Interface edits in a minibinder against Microvirgula TadA

The starting design is an 80-residue minibinder that lays a strand along the sheet edge of its target, the tRNA(Arg) A34 adenosine deaminase TadA from Microvirgula, and rests two helices on the neighbouring surface. All structures and outcomes here are computed, and none has been measured in a laboratory.

Target sequence: MSTTQPTPSDLDLLRRTVDLSHIAVSRGNKPYAALLADPRGRVVAEAHNTESTSGDPTAHAEINLIRLLKQLDSLPRKALTLYTNCQPNALCVAAILCSGISRVLYAYPHPSTDTGYSQDETIDSTRIIGPLLSVPPTPH

Starting binder sequence: MSKKKTKKEKRLEEMRAEKKAFEKVLEEAEEEGLEDGEILKVEKFGGITFIGFKNAPDMKLIKKGFDEYEKKIIEEEDEE

A model of the two together, with the target as the first chain:
């Protein structure tokens, strides 16, 4: 089975990230959340945006989630799937690249307006991060 | 001369701009004939496969999150 085909479990886990994003809001933060699951669909970690409550502009859901990986050292990272309600921005893509996670699903695309960089265009992370990390874009 | 924007007002502006940008992206996908639950794109980068939906199930829940956040900011007490 192709790892690019979403399963019913994938859709359920994406829905869970949307639910978690509402929890982020109830705690006074932006509506962003993420979770990690193993190949059987078992959730092994969850996180949400804490920029407003921590005062840390890098406290994105994906960053907070990746910081938990040390507590998960017994799990092979390349077998984990990261689920998030919103497409990761360039900062979060860089963090995911460092993490060893190989599969990412998002429920809706990143907006063309960003809160920490240019607002006029969708930023393609492969064009920003790829040259800096010497990682080529996926060919077509 | 208008007052400088408060921390609360800046947060509201950022949230509203972000909400508008999401609405625009979703409208553009809808104009291209994509429905909720459909894959918008698959990207491979740095050994990672990214699979993105136009709007995974429960689109109203996603928009509800932004509306609730806006309401929560408005309801906060002003701080200097």
């Amino acid at each position: 089975m192709s790892t690019t085909q979403p399963t019913p479990s994938d859709l359920d886990l994406l829905r869970r990230t949307v639910d978690l994003s509402h929890i982020a809001v109830s705690r006074g933060n932006k509506p962003y959340a993420a979770l990690l699951a193993d190949p059987r669909g078992r959730v092994v970690a969850e996180a949400h945006n804490t920029e407003s409550t921590s005062g840390d502009p890098t406290a994105h859901a994906e960053i907070n989630l990746i910081r938990l990986l040390k507590q998960l050292d017994s799990l092979p990272r390349k077998a984990l799937t990261l689920y998030t309600n919103c497409q990761p921005n360039a900062l979060c893509v860089a963090a995911i690249l460092c993490s060893g996670i190989s599969r990412v699903l998002y429920a809706y695309p990143h907006p063309s307006t960003d809160t920490g960089y240019s607002q006029d265009e969708t930023i393609d992370s492969t064009r920003i991060i790829g040259p800096l990390l010497s990682v080529p874009p996926t060919p077509h | 001369m208008s007052k400088k924007k408060t921390k609360k007002e800046k947060r509201l502006e950022e949230m509203r701009a972000e909400k508008k940008a999401f609405e625009k992206v979703l409208e553009e996908a809808e104009e291209e004939g994509l429905e909720d639950g459909e894959i918008l794109k698959v990207e491979k980068f740095g050994g990672i496969t990214f699979i993105g939906f136009k709007n995974a199930p429960d689109m109203k829940l996603i928009k509800k999150g932004f509306d609730e956040y806006e309401k929560k900011i408005i309801e906060e007490e002003d701080e200097e």

The binder's second strand pairs with the target backbone from Ser102 to Tyr106. Its first helix covers target Pro109 and Pro111, and its second runs from target Arg15 past Val18 to Pro31.

The first candidate carries D58I in the second helix, where binder Asp58 forms a salt bridge with target Arg15. The edit is predicted to stabilize the complex greatly. The isoleucine packs against the same arginine, suggesting that nonpolar contact with its long side chain serves this position better than charge pairing. This design becomes the baseline, the running best on which further edits are made.

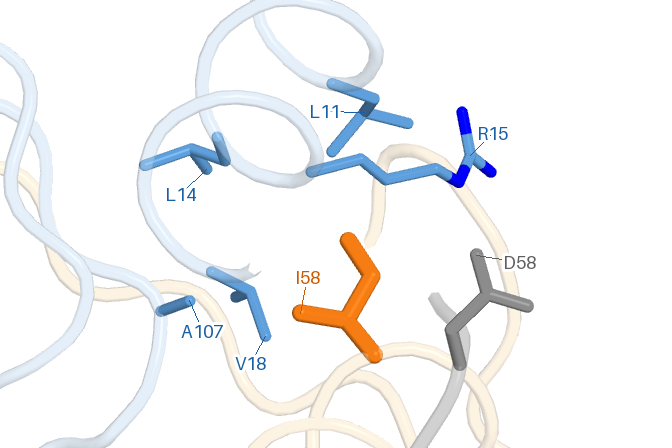
D58I beside target Leu14, Arg15 and Val18, with the old side chain gray, the new one orange and target residues blue. In every panel, a dashed line is a polar contact in that particular model; a bond that most other predictions lack is treated as absent in the text.

The next candidate combines E18F, E43K, G52S and I62L. Binder Glu18 hydrogen-bonds to target His110, binder Ile62 touches target Val18, Asn85 and Ala107, and the other two make little contact. Predicted stability is essentially unchanged, so the baseline stays. The new phenylalanine and leucine both reach target Cys86 and Tyr108, but the added packing brings no evident net benefit.

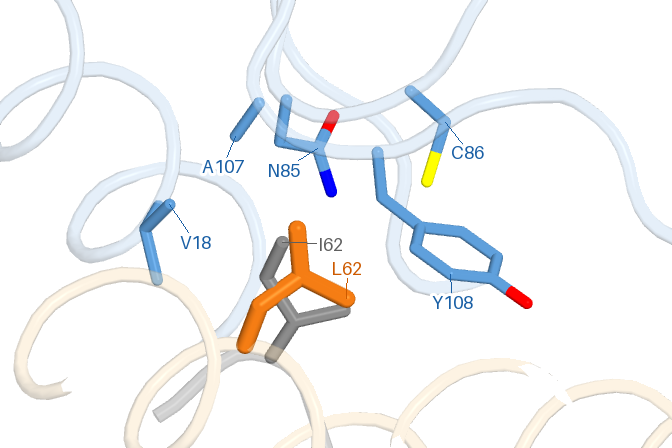
I62L near target Val18, Asn85, Cys86 and Tyr108.

F50I, I62Q and F66Y alter the second strand and second helix. Binder Phe50 lies on target Val93 and Val104, binder Ile62 beside target Asn85, and binder Phe66 against target Pro31, Tyr32 and Tyr108. Together the edits are predicted to stabilize the complex, and all enter the baseline. The new isoleucine contacts target Val104 and Tyr106. The glutamine hydrogen-bonds to target Ser21, Asn85 and the Pro31 backbone, and the tyrosine to target Tyr32 and Tyr108. Satisfying these polar groups plausibly helps, although no edit is isolated.

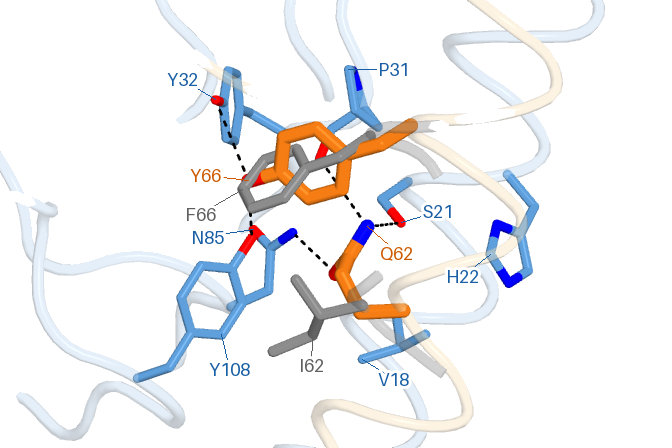
I62Q and F66Y among target Ser21, Pro31, Tyr32, Asn85 and Tyr108.

A17S, E43W, Q62F and Y69Q change two peripheral residues, that glutamine, and binder Tyr69, which covers the target loop from Gly28 to Pro31. The set is predicted to destabilize the complex severely. No reliable binding arrangement emerges, so there are no new contacts to interpret, though phenylalanine cannot supply glutamine's side-chain hydrogen bonds.

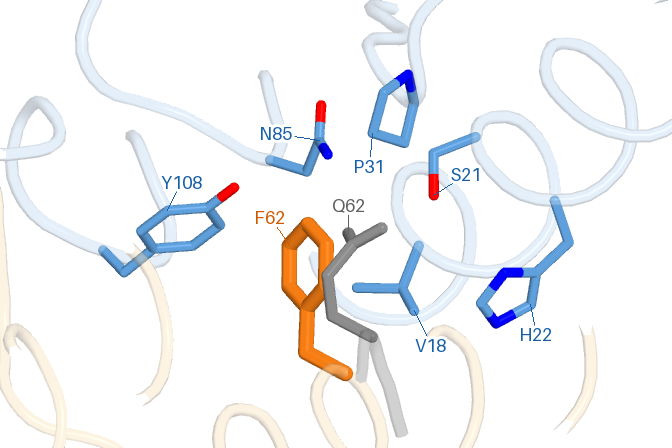
Q62F with target Val18, Ser21 and Asn85.

F53L shrinks a binder loop residue that touches target Pro6, Leu11, Leu14, Leu105 and Ala107. The complex is predicted to be about as stable as before, and the edit is set aside. Leucine retains target Leu14, Ala107 and the backbone bond to Tyr106, so the ring's extra reach appears dispensable.

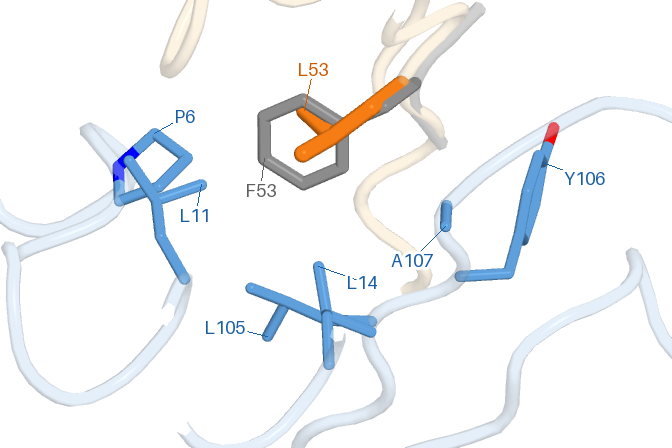
F53L near target Pro6, Leu14 and Ala107.

Another candidate joins L40D, I48K, F53L and G65V. Binder Ile48, on the second strand, contacts target Ile96, Leu97 and Ser102, while binder Leu40 and Gly65 only graze the target. This combination is predicted to stabilize the complex and becomes the baseline. The lysine hydrogen-bonds to the backbone of target Leu97, the valine meets target Ser21 and His22, and the aspartate has no persistent contact. Binder Arg11 and Gly37 also gain bonds to target Gly28 and Gln5, respectively. Since F53L alone is neutral, the gain probably involves the other edits.

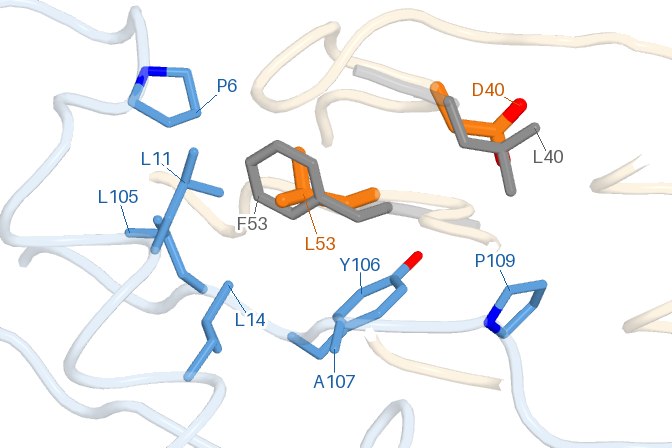
F53L and L40D with target Leu14, Ala107 and Pro109.

F45I, K48R, I50A and N55I span both strands and the following loop. Binder Phe45 and Lys48 touch target Leu97, binder Ile50 sits on target Val93, Val104 and Tyr106, and binder Asn55 shares a backbone bond with target Ala107. A large destabilization is predicted. The other positions keep their partners, but the alanine scarcely reaches target Val104, making lost hydrophobic packing there a likely contributor.

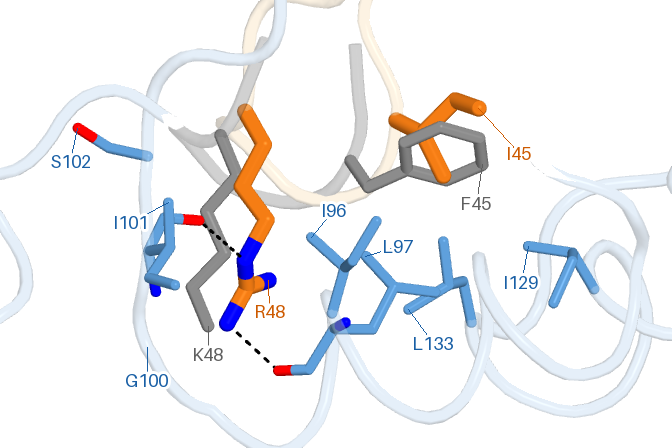
K48R and F45I near target Leu97, Ile101 and Leu133.

K3S, D36S, I39V and K54P all fall in loops. Binder Asp36 pairs with target Arg15 and touches Leu11, binder Ile39 meets target Thr4 and Pro6, and binder Lys54 meets target Pro109; binder Lys3 has no lasting partner. These edits are predicted to destabilize the complex strongly. The salt bridge disappears and the loop packing largely goes with it, which may jointly explain the loss.

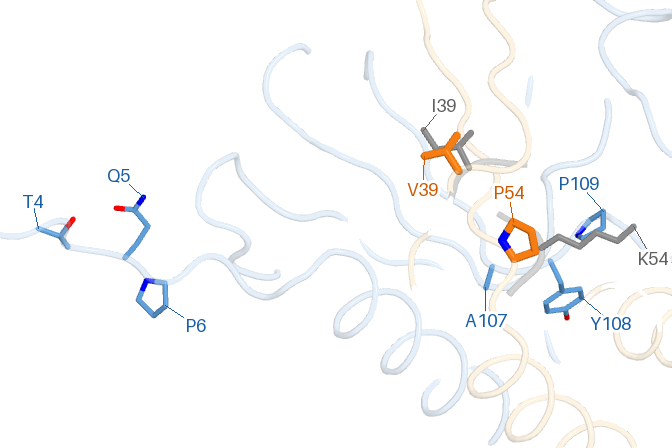
I39V and K54P with target Thr4, Pro6 and Pro109.

V25Q, F45I and K48I replace binder Val25, which covers target Pro109 and Pro111, and the strand residues on target Leu97. The prediction shows no appreciable change in stability, and the baseline is retained. The glutamine bonds to the backbone of target His110, while the isoleucines cover target Val93, Ile96 and Leu97, perhaps offsetting the contacts given up.

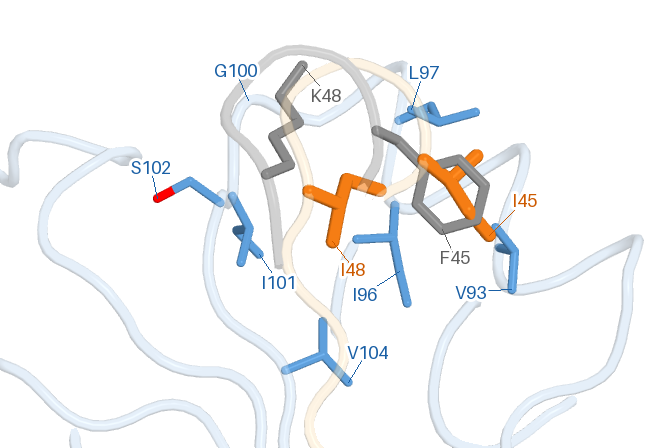
F45I and K48I beside target Val93, Ile96 and Leu97.

E18Q, K54L and Q62L follow. Binder Glu18 now hydrogen-bonds to target Tyr32, binder Lys54 rests on target Pro109, and binder Gln62 bonds to target Ser21 and Asn85. The complex is predicted to be greatly destabilized. The bond to target Tyr32 survives, but binder Leu54 loses steady contact and binder Leu62 packs without hydrogen bonding. Leaving those polar target groups without their binder partner may be costly.

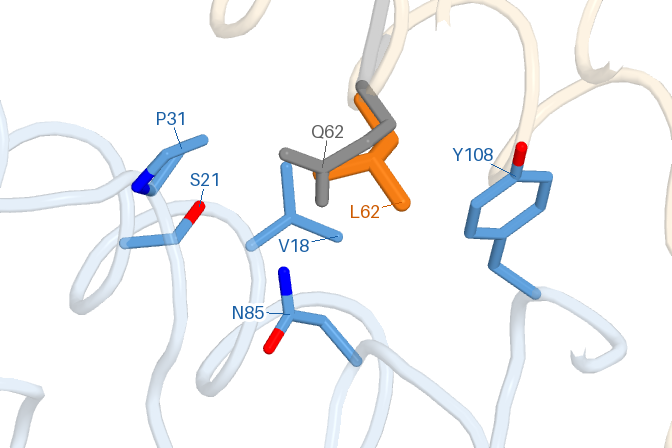
Q62L among target Val18, Ser21, Asn85 and Tyr108.

D36I, L53F and K72A edit the binder's partners for target Arg15, Leu14 and Ser26, respectively. They are predicted to destabilize the complex. Phenylalanine regains target Pro6 and Leu105, but the other two residues make only marginal contact. Because the aromatic ring made little difference earlier, the lost salt bridge or lysine contact is the likelier cause.

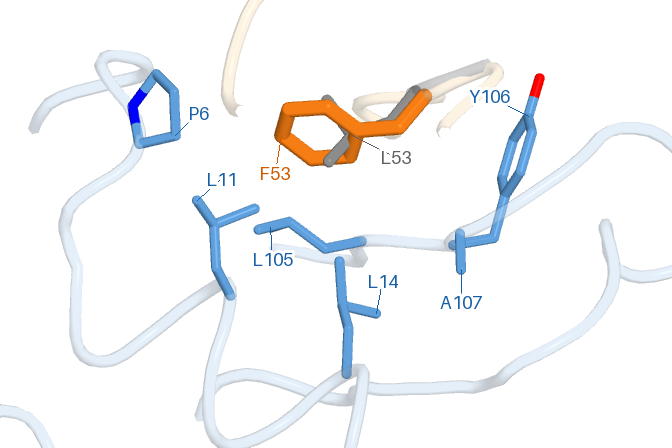
L53F with target Pro6, Leu14 and Leu105.

K10H, D36L, G37M and E43L alter two largely unengaged positions, the salt-bridging aspartate, and binder Gly37, whose backbone bonds to target Gln5. Destabilization of the complex is predicted. Methionine reaches target Thr7 and Leu11, apparently without making up for the loss of the loop's salt bridge and backbone bond.

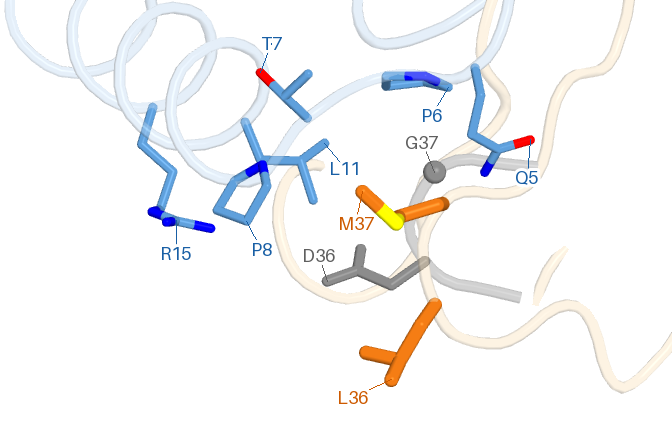
G37M and D36L near target Gln5, Thr7, Leu11 and Arg15.

E13L, A21S, Y66L and Y69F lie in the helices. Binder Glu13 has no steady partner, binder Ala21 touches target Pro111, and both tyrosines contact target Pro31, with binder Tyr66 also bonding to target Tyr32. This candidate is predicted to destabilize the complex. Packing at these positions persists while that hydrogen bond is lost, so the hydroxyl of binder Tyr66 may matter.

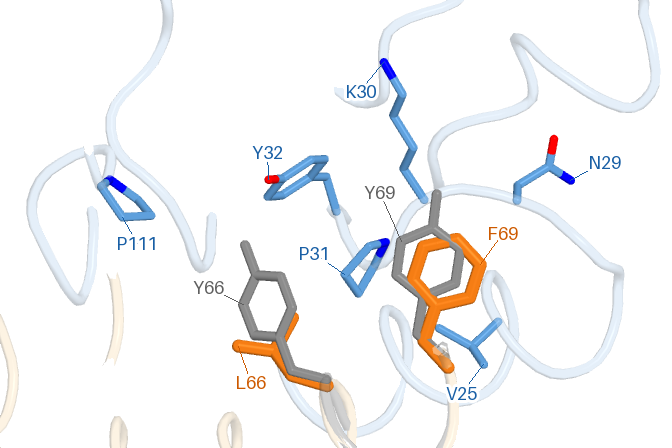
Y69F and Y66L beside target Val25, Pro31 and Tyr32.

V25A, F45I and K54V change binder Val25 and Lys54, both on target Pro109, and binder Phe45, on target Leu97 and Leu133. The predicted effect is to destabilize the complex. Alanine no longer reaches target Pro111 and isoleucine trades target Leu133 for Thr126, although valine adds a backbone bond to target Ala107. These mixed changes do not single out a cause.

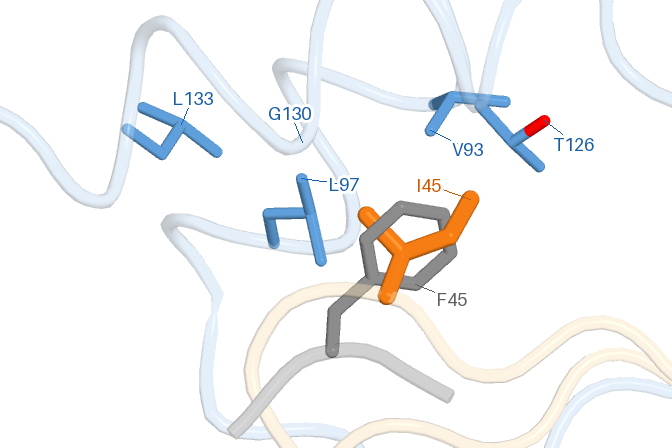
F45I with target Leu97, Thr126 and Leu133.

I39S places a small polar residue where binder Ile39 touches target Thr4 and Pro6. Predicted stability holds roughly level, and the edit is not adopted. Serine hardly contacts either, but binder Val42 and Leu53 take up those contacts and may compensate.

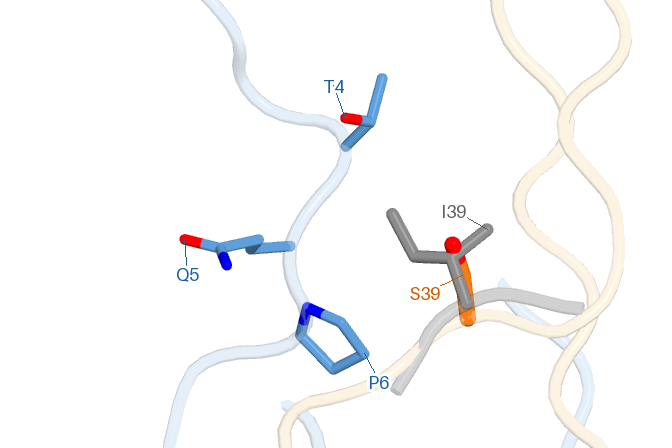
I39S near target Thr4, Gln5 and Pro6.

E18H, F22T, E43L and L53H are tried together. Binder Glu18 bonds to target Tyr32, binder Phe22 lies on target Tyr108 and Pro111, binder Glu43 is peripheral, and binder Leu53 contacts target Leu14 and Ala107. The edits are predicted to destabilize the complex sharply. Binder His18 keeps its bond, but threonine only brushes target Tyr108, and binder His53 shifts to target Pro6 and Leu105. Reduced hydrophobic cover may contribute, as may the accompanying loss of binder Asp36's salt bridge.

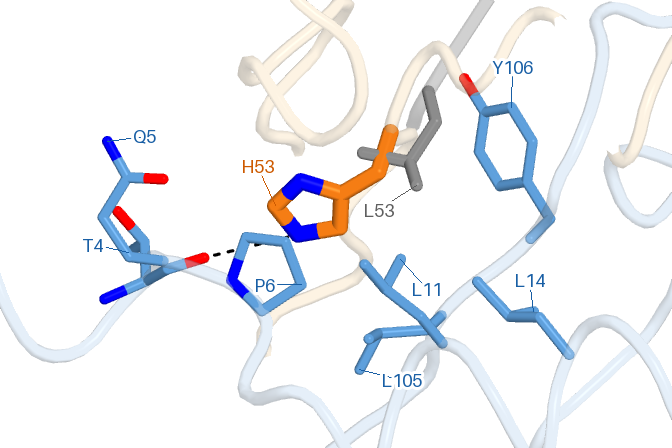
L53H among target Pro6, Leu14 and Leu105.

F45M replaces the first-strand ring resting on target Leu97 and Leu133. It is predicted to leave stability about the same and is not kept. Methionine makes only light contact with target Val93 and Leu97, suggesting that the ring is not essential.

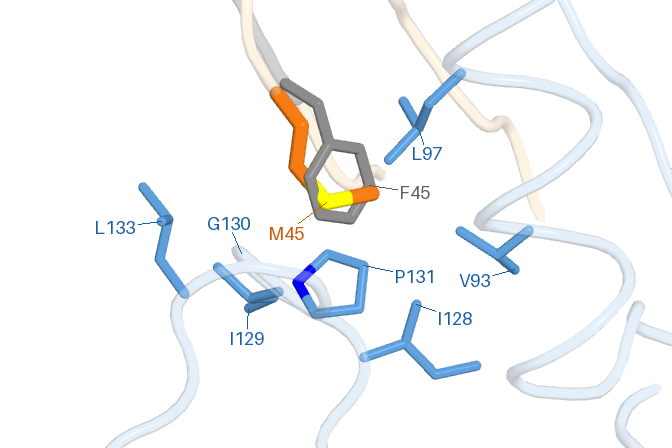
F45M beside target Val93, Leu97 and Leu133.

The best design overall carries L40D, I48K, F50I, F53L, D58I, I62Q, G65V and F66Y, which together are predicted to stabilize the complex greatly relative to the start.

Final binder sequence: MSKKKTKKEKRLEEMRAEKKAFEKVLEEAEEEGLEDGEIDKVEKFGGKTIIGLKNAPIMKLQKKVYDEYEKKIIEEEDEE

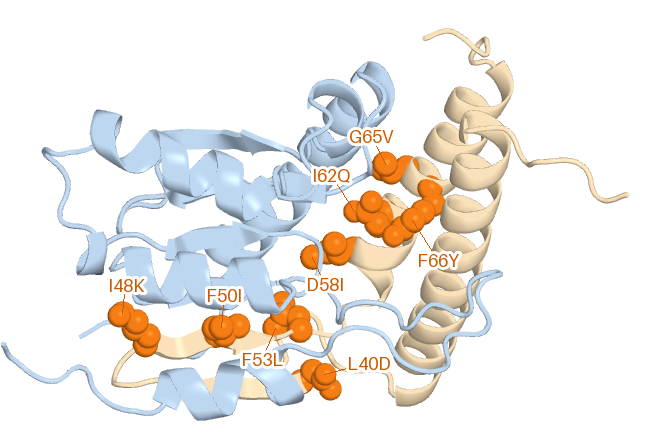
The final complex, with the target pale blue, the binder pale orange and side chains that differ from the start as orange spheres.

Against this target, the predictions favor a binder strand paired with target Ser102 to Tyr106, supported by substantial hydrophobic side chains at binder positions 50 and 53. In the second helix, isoleucine at 58 has the clearest support, being the only gain from a single edit. Grouped edits point to hydrogen-bonding glutamine at 62 and tyrosine at 66, possibly helped by valine at 65. They also favor keeping binder Asp36 opposite target Arg15, and binder Phe22 and Lys54 against the target loop from Tyr108 to Pro111. Binder positions 39 and 45 tolerate some variation. The changes to avoid, each inferred from combinations, are a nonpolar residue at 62, loss of the acid at 36, alanine at 50, and polar replacements at 22 and 53.